# Mutating an antibody Fv against WhiB4

The target is the transcriptional regulator WhiB4 from Mycobacterium tuberculosis.

Target sequence: MSGTRPAARRTNLTAAQNVVRSVDAEERIAWVSKALCRTTDPDELFVRGAAQRKAAVICRHCPVMQECAADALDNKVEFGVWGGMTERQRRALLKQHPEVVSWSDYLEKRKRRTGTAG

Starting Fv, with its heavy chain (HC) and light chain (LC) each numbered sequentially: VH: QVQLQQSGPRLVRPSQTLSLTCAISGDSVSKPGNAWSWIRQSPSRGLEWLGRTYYYSKWQNDYAVSVKSRITVNPDTSRNQFTLQLNSVTPEDTALYYCARGRGLFQPFYTRFDYWGQGTLVTVSS VL: QSALTQPASVSGSPGQSITISCTGTSSDVGLGDFVSWYQQHPDKAPKVLLYEVSKRPSGVSSRFSGSKSGNTASLTISGLQAEDQADYHCSSLDSKALWVFGGGTKLTVL

Here is the predicted structure of the unmutated complex.
Amino acid sequence: MSGTRPAARRTNLTAAQNVVRSVDAEERIAWVSKALCRTTDPDELFVRGAAQRKAAVICRHCPVMQECAADALDNKVEFGVWGGMTERQRRALLKQHPEVVSWSDYLEKRKRRTGTAG
Amino acid sequence: QVQLQQSGPRLVRPSQTLSLTCAISGDSVSKPGNAWSWIRQSPSRGLEWLGRTYYYSKWQNDYAVSVKSRITVNPDTSRNQFTLQLNSVTPEDTALYYCARGRGLFQPFYTRFDYWGQGTLVTVSS
Amino acid sequence: QSALTQPASVSGSPGQSITISCTGTSSDVGLGDFVSWYQQHPDKAPKVLLYEVSKRPSGVSSRFSGSKSGNTASLTISGLQAEDQADYHCSSLDSKALWVFGGGTKLTVL
């Protein structure tokens, strides 16, 4: 299943990275409206360093935590706490899984495999 | 305290490019949670949002449909400012132009314009 | 050609309450909670009064409140004061996350 993809995938990653925003605005508005952190000042979630772990507690029982996590990973968001993950955690996941084209699909598959009902 | 200071020509001839600059103090053009917009106001059209630039994994732009073929909004991180270029202007582009900071958590769903520049009245005429 | 409809003018006496409406469509005001309101005095830039339908920035009086039902958002000003005489603008994100504004409402305090 592998083999032929590295060069083609490198040229195609730009399309996946760049398109998500404008086509999906209605879908993103729907889950953003349910986010627990919506009422939080942006500066509280854009904290730096070790403070990010404390800020991530806001996400603990957020009903859209997975959507938020997938969005941040798919868009390679550099700053802030998203979906319960720090900046370092997101960088590590992206480095560990360069093959993932859609984090939304990846996380949904893991959710089904572990038996977590959606 | 955040302040937005506008500069640029106030008279532009038809068919030329309108260029304005918005200098930012008390904040950073690249700070997360910020978007940087141009909004204009005229008696006939009221307030009209033109476009924005913001950083979300890379620098992004969104433009109003009415001007998207003619507009560019660019950040300048080295000078902590952002600019408007509007090409091929006509007298209908005569308006009071504002820059404004958009604020919000979820890009591009900024929720308000909380700081505004002082406004620049631009006249387009021969 | 404003995307959102506001009354052109409203008036009230000091101490009264007034409401300014902002009507859009299911693709903007009715789509999400991204309505904001701006006060603009003559020769001044607009100043945000409310965002996300009903939230007040720090420093904005609790006399200003907001609500939304369906495709119509409302700004209510209670206890009218002379300094409330100004233009009031609503704005919303649309389905493409682009901003649209209402035509503005001139409030006169009698």

All structures here are computed, and each effect comes from comparing predicted interfaces rather than from measurement.

## HC Q107D, LC L31M and LC S95R

Do these mutations sacrifice binding strength? No, predicted strength is about the same, and the starting design remains the parent sequence. HC D107 keeps the hydrogen bond to target R28, which uses the binder's backbone and so need not depend on the side chain. LC M31 retains target I29 but loses E26, while LC R95 touches E26 as serine does.

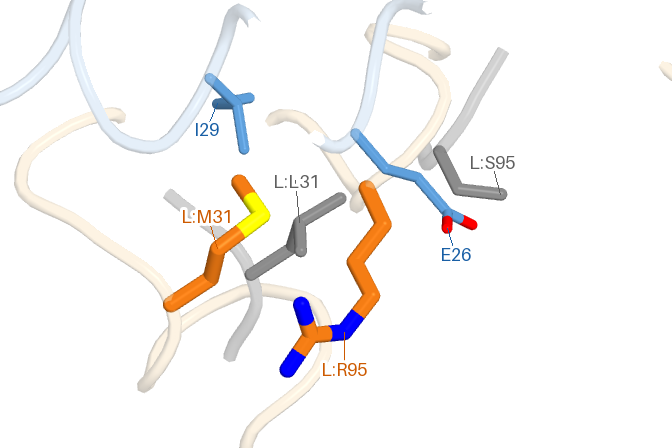
LC S95R and L31M beside target E26 and I29, with old side chains gray, new ones orange and target residues blue. Dashes in these pictures mark polar contacts in a single prediction; the text follows the consensus of the predictions, so the two can differ.

## HC P32A, Q60L and L105G

Consider HC P32A, Q60L and L105G: do they raise, lower or preserve binding? They lower predicted binding. Glycine gives up the packing of HC L105 against target C37, R38, P42 and L45, and HC A32 loses target F79. New contacts from HC L60 to target Q17 and R21 apparently cannot compensate, though no single mutation is isolated.

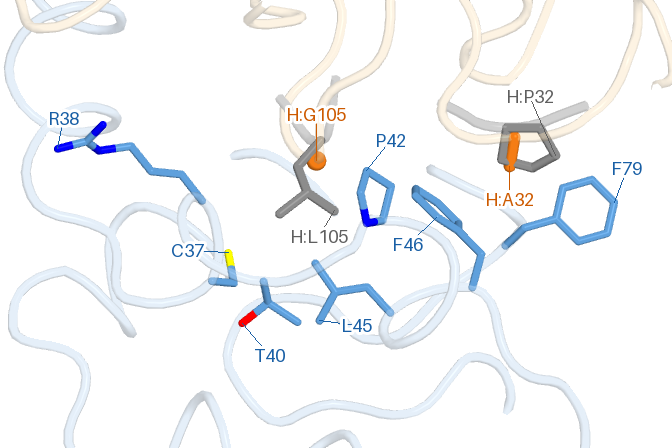
HC L105G and P32A with target C37, R38, T40, P42, L45, F46 and F79.

## LC K55R

Does LC K55R reduce the binder's hold on the target? No, the predicted hold becomes slightly firmer, and the mutation joins the parent sequence. Arginine still rests against target T39 and adds a hydrogen bond to its backbone, plausibly through its longer reach and extra donor groups.

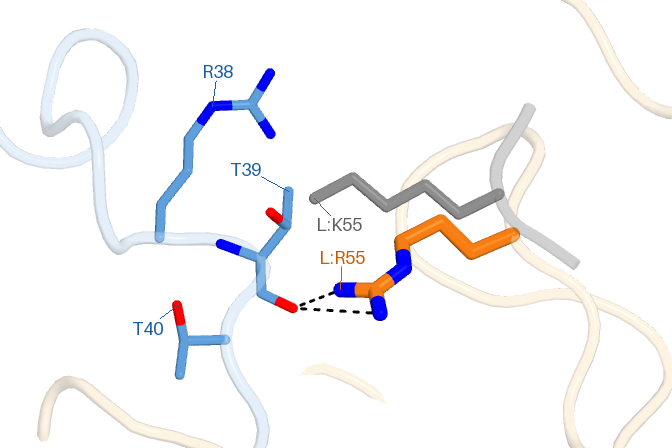
LC K55R with target R38, T39 and T40.

## LC S95K

Does LC S95K make the association less stable? No, modelled stability is about the same, and the mutation is not kept. Serine and lysine both touch target E26 and bond to it backbone to backbone. The added positive charge forms no salt bridge.

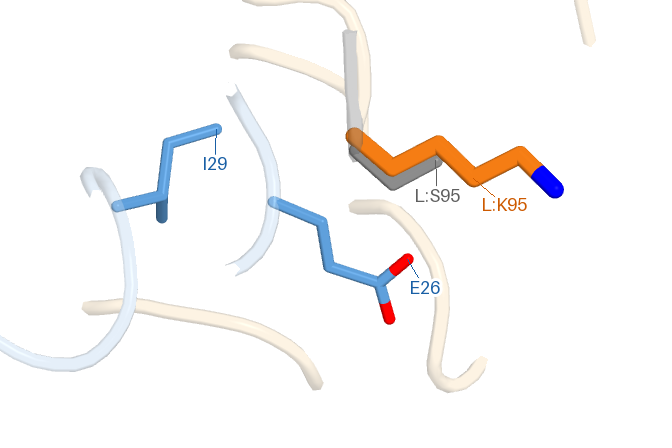
LC S95K with target E26 and I29.

## HC F106H, Q107P and F109W

Does this mutant bind less or more avidly than the parent sequence? Less avidly, the prediction says. HC H106 loses target A35, C37 and R38, HC P107 lacks the backbone hydrogen bond to target R28, and HC W109 keeps only I29 of the target's A25, R28, I29 and V32 patch. The binder also shifts, so the cause is hard to assign.

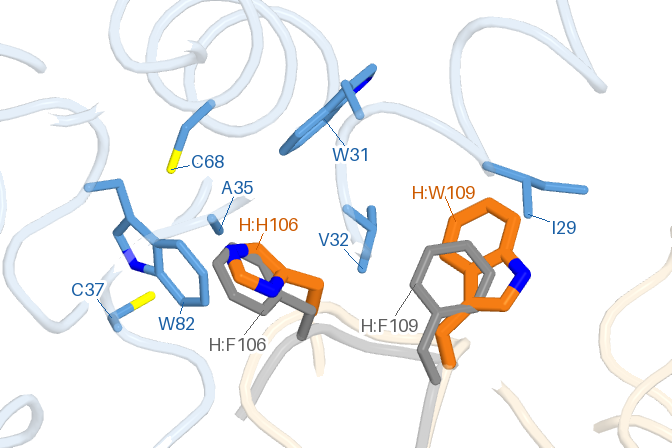
HC F106H and F109W with target I29, W31, V32, A35, C37, C68 and W82.

## LC D94M

What is LC D94M likely to do to binding? Next to nothing is predicted, and the parent sequence stands. Both aspartate and methionine merely graze target I29. The binder repositions, bringing HC N61 to target N12, without evident benefit.

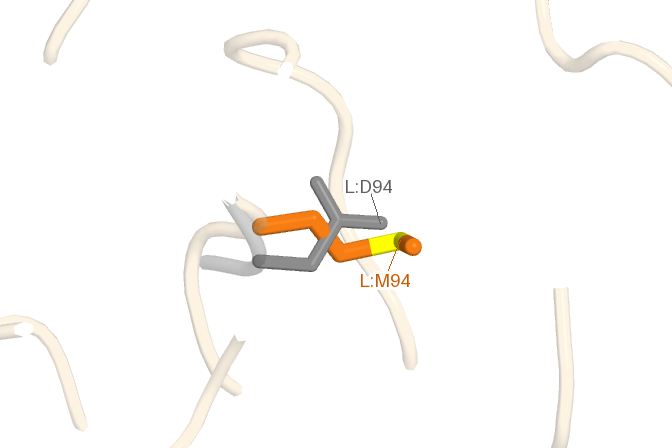
LC D94M, with no target residue near enough to draw.

## HC A35F, HC F106H and LC R55K

Does this combination sacrifice binding strength? Yes, predicted strength slips slightly. HC position 35 makes no lasting contact either way, while HC H106 trades target A35 and R38 for C68 in a shifted pose. LC K55 loses the hydrogen bond to target T39, and undoing that earlier small gain may be explanation enough.

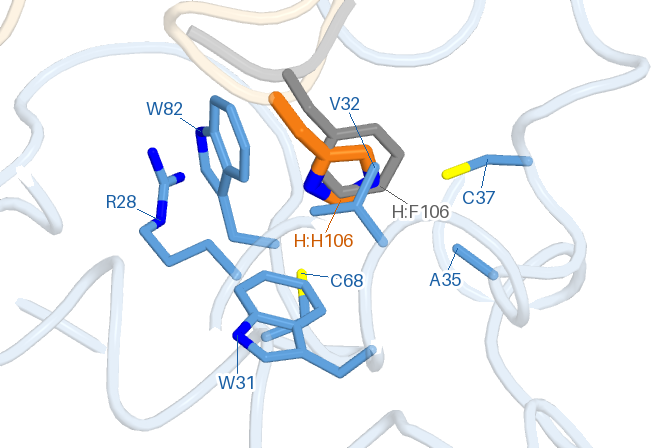
HC F106H with target R28, W31, V32, A35, C37, C68 and W82.

## HC L105F and F106H

Consider HC L105F with F106H: is binding raised, lowered or preserved? Predicted binding is raised, and both mutations enter the parent sequence. HC F105 meets the same target residues as leucine (C37, L45, F46 and W82), while HC H106 keeps target W31, V32 and W82 but leaves A35, C37 and R38. A larger side chain beside a smaller one may fit this hydrophobic surface better, though the contacts alone do not explain the gain.

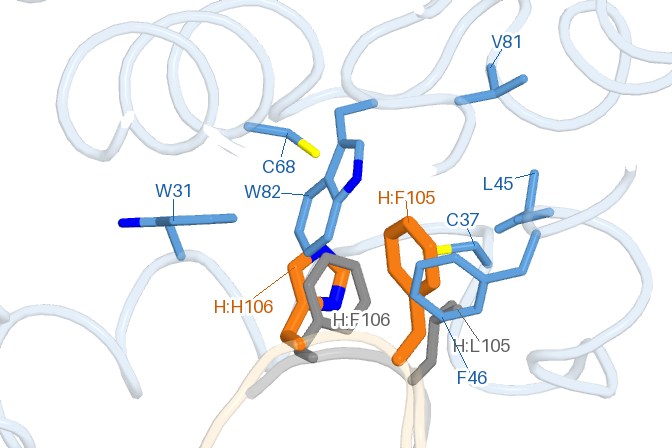
HC F106H and L105F with target W31, C37, L45, F46, C68, V81 and W82.

## LC S95K

Does LC S95K destabilize the association in this new parent sequence? No, predicted stability again hardly moves, and serine stays. Lysine preserves the same backbone bond and packing with target E26, still without a salt bridge.

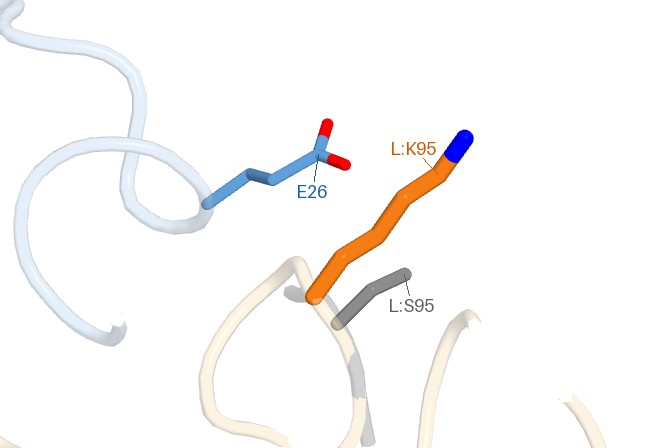
LC S95K with target E26.

## HC S57D

Does the HC S57D mutant bind less or more avidly than the parent sequence? It is predicted to bind less avidly. Serine hydrogen-bonds to the backbone of target N75 and K76. Aspartate loses those bonds and sits against target E78, where like charges probably repel.

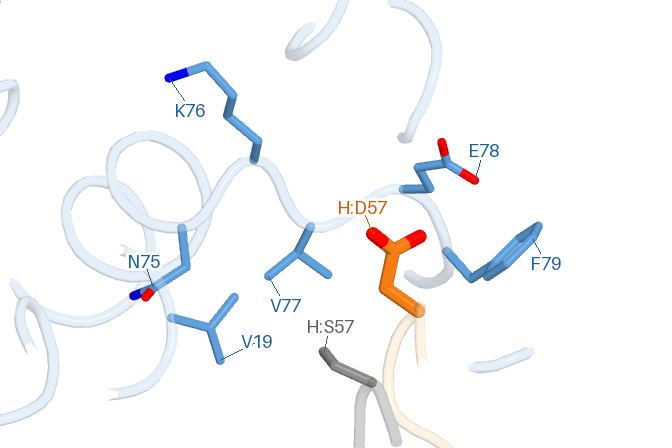
HC S57D with target V19, N75, K76, V77, E78 and F79.

## HC N61S, HC F109G and LC L31K

What are these mutations likely to do to binding? They are expected to diminish it. HC G109 abandons target A25, R28, I29 and V32, while HC S61 loses only a glancing contact. LC K31 gains a salt bridge to target E26 but also leaves I29, so the loss may reflect reduced hydrophobic cover on this helix.

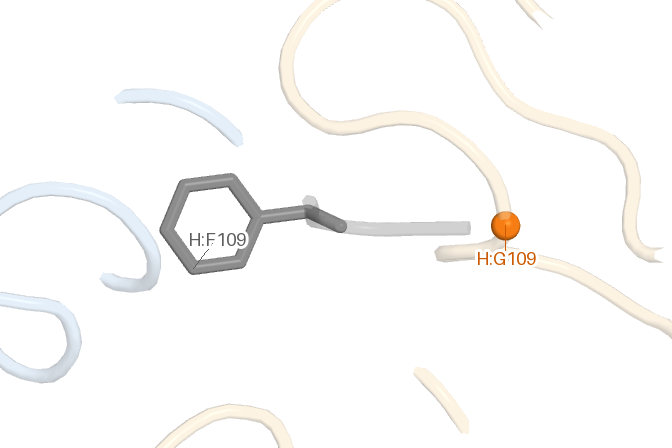
HC F109G, with the old binder laid onto the new pose and no target residue near enough to draw.

## HC N61S, HC F109G and LC S95K

Do HC N61S and F109G sacrifice strength when paired with LC S95K instead? No, predicted strength is roughly preserved, and the parent sequence stands. HC G109 again makes no lasting contact, and LC K95 keeps its backbone bond to target E26. HC F109 thus seems dispensable here, perhaps because LC L31 remains available to cover target I29.

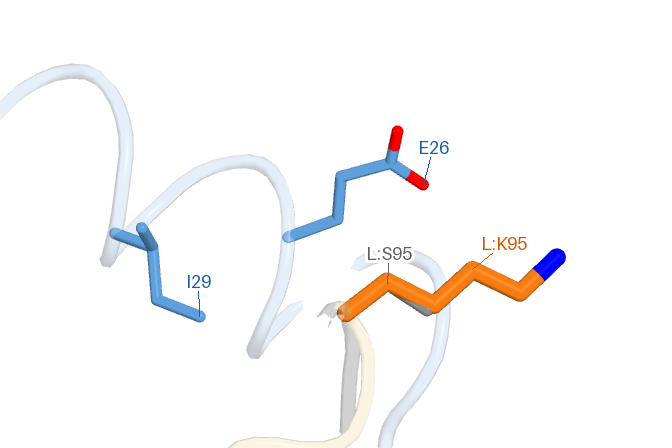
LC S95K with target E26 and I29, the old binder laid onto the new pose.

## HC P32A, HC Y56F and LC S95R

Consider this mutant: does binding rise, fall or hold? Predicted binding holds about level, and nothing is carried forward. Lacking the hydroxyl, HC F56 loses the hydrogen bond to target D71 but still lies against N75, V77 and W82. HC A32 loses target F79, while LC R95 gains a salt bridge to target E26 that may offset these losses.

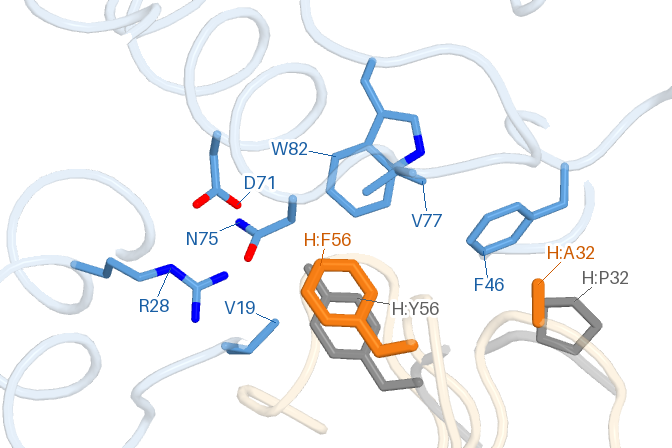
HC Y56F and P32A with target V19, R28, F46, D71, N75, V77 and W82.

## HC F109E, HC R112E and LC E52A

Do these mutations loosen the binder's hold? No, the modelled hold becomes firmer, and all three join the parent sequence. HC E109 exchanges hydrophobic packing for a salt bridge to target R28, LC A52 gives up a salt bridge to target R38, and HC position 112 has no lasting contact before or after.

Nearby, HC F105 moves from target L45 and F46 to V32 and A35. The new charge pair and this rearrangement may both help, but their effects are not separated.

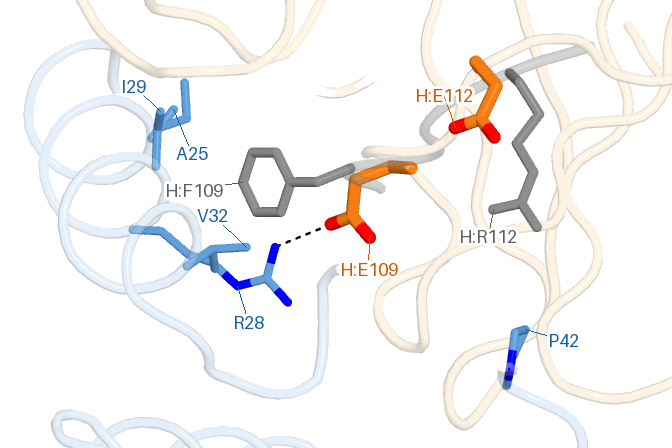
HC F109E and R112E with target A25, R28, I29, V32 and P42.

## HC G33A, Y56R and Y110G

Does this combination make the association less stable? Yes, far less stable in the prediction. HC G110 loses tyrosine's hydrogen bond to target R28 and its packing against I29 and V32. HC R56 pairs with target D71 but also approaches the positive R21 and R28. Lost packing and repulsion plausibly outweigh the closer contact of HC A33 with target F46.

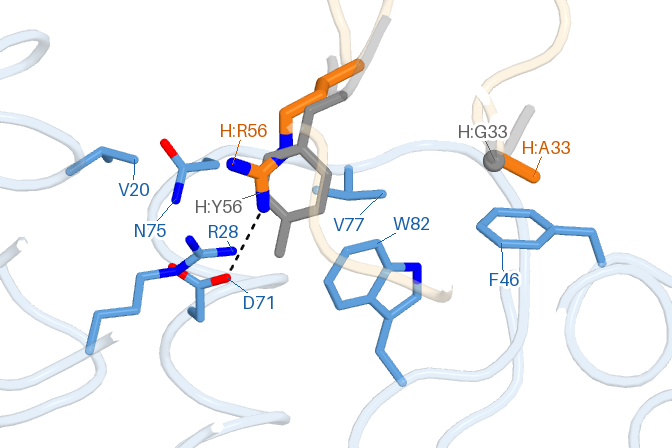
HC Y56R and G33A with target V20, R28, F46, D71, N75, V77 and W82.

## HC F105L

Does the HC F105L mutant bind less or more avidly than the parent sequence? Less avidly, as computed. Phenylalanine covers target V32, A35, C37 and R38, whereas leucine settles on C37, P42 and L45. This lone reversion shows that phenylalanine matters in the present background, probably because its broad ring fills the site better.

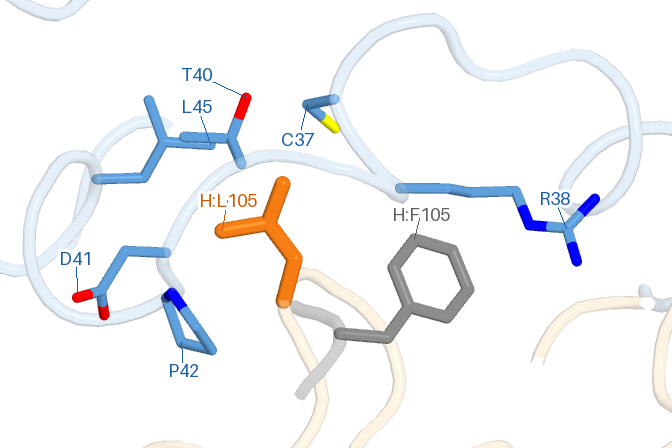
HC F105L with target C37, R38, T40, D41, P42 and L45, the old binder laid onto the new pose.

## HC H106Q and LC D33N

What are HC H106Q and LC D33N likely to do to binding? They are predicted to diminish it. Their own contacts do not explain why: HC Q106 keeps target L45, F46, W82 and the bond to V81's backbone, and LC N33 keeps its backbone bond to target R38. The cost may be indirect, since HC Y55 loses target E78 and F79, and HC R103 loses its salt bridge to target D43.

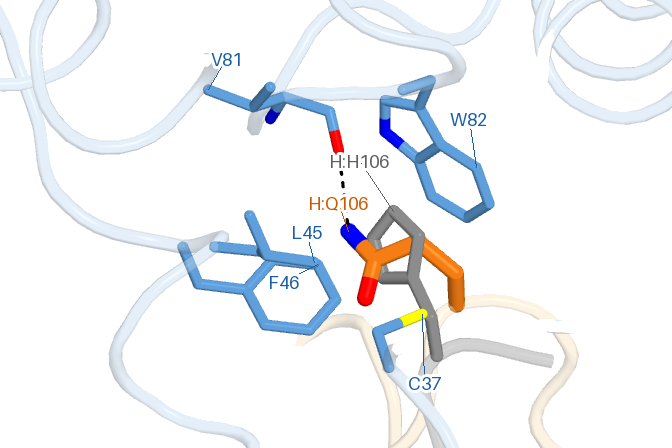
HC H106Q with target C37, L45, F46, V81 and W82, the old binder laid onto the new pose.

## HC G104W, LC F34T and LC A97L

Do these mutations sacrifice binding strength? Yes, predicted strength falls sharply. LC T34 loses all of phenylalanine's packing against target I29, V32, S33 and R38. HC W104 reaches target F46 and W82, and LC L97 adds target A25 and R28, but the binder shifts. Removing one ring and inserting another in place of glycine may together upset the fit.

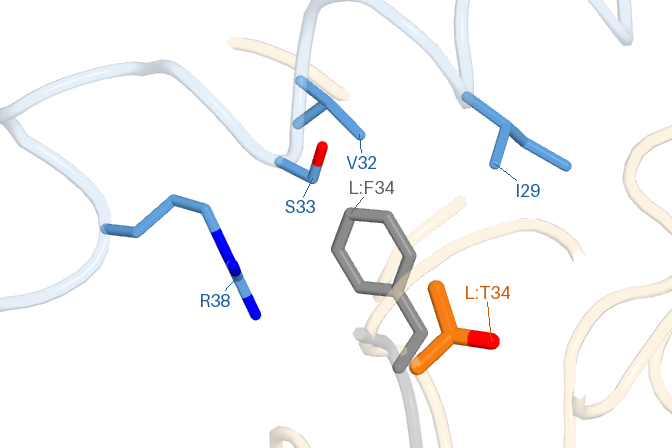
LC F34T with target I29, V32, S33 and R38.

## HC S57K

Consider HC S57K: does it raise, lower or preserve binding? It lowers predicted binding. Lysine touches target N75 but lacks serine's hydrogen bond to its backbone. Since aspartate also fares worse, the position probably favors a small hydroxyl over either charge.

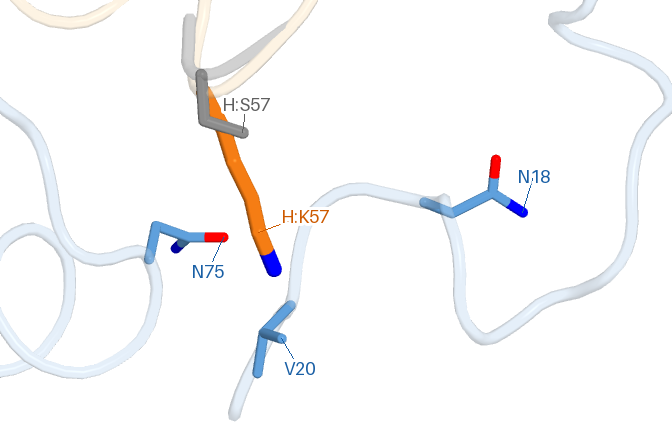
HC S57K with target N18, V20 and N75, the old binder laid onto the new pose.

## HC L105F, F106H, F109E and R112E with LC E52A and K55R

The best design carries these six mutations and is predicted to bind far better than the starting Fv.

Final sequence: VH: QVQLQQSGPRLVRPSQTLSLTCAISGDSVSKPGNAWSWIRQSPSRGLEWLGRTYYYSKWQNDYAVSVKSRITVNPDTSRNQFTLQLNSVTPEDTALYYCARGRGFHQPEYTEFDYWGQGTLVTVSS VL: QSALTQPASVSGSPGQSITISCTGTSSDVGLGDFVSWYQQHPDKAPKVLLYAVSRRPSGVSSRFSGSKSGNTASLTISGLQAEDQADYHCSSLDSKALWVFGGGTKLTVL

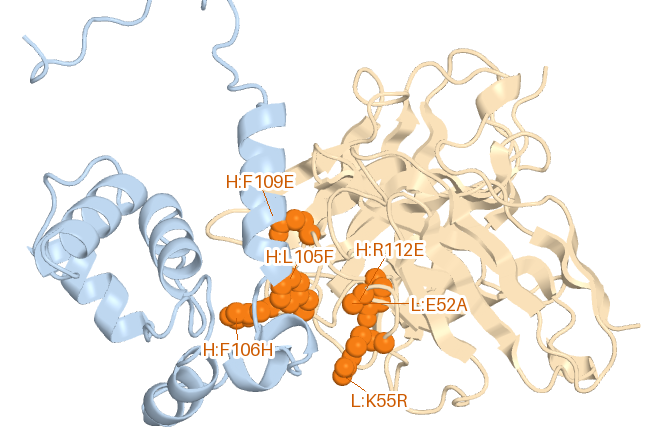
The whole final complex, with the target pale blue, the binder pale orange and side chains that differ from the start as orange spheres.

The predictions favor rings on WhiB4's hydrophobic surface. Phenylalanine at HC 105, against target V32, A35, C37 and R38, has the most direct support. Combined mutations also point to HC H106 beside target L45, F46 and W82, and to HC Y110 and LC F34 over target I29 and V32.

Around this core, they favor well-placed polar groups: serine at HC 57 for the backbone of target N75, an uncharged aromatic at HC 56 near target D71 and V77, and, slightly, arginine at LC 55 beside target T39. Glutamate at HC 109 appears to suit target R28, although it is tested only alongside HC R112E and LC E52A.

The changes tried at LC 94 and 95 offer little. The predictions disfavor either charge at HC 57, a smaller side chain at HC 105, and combinations that strip the ring from HC 110 or LC 34 while adding positive charge at HC 56 or bulk at HC 104.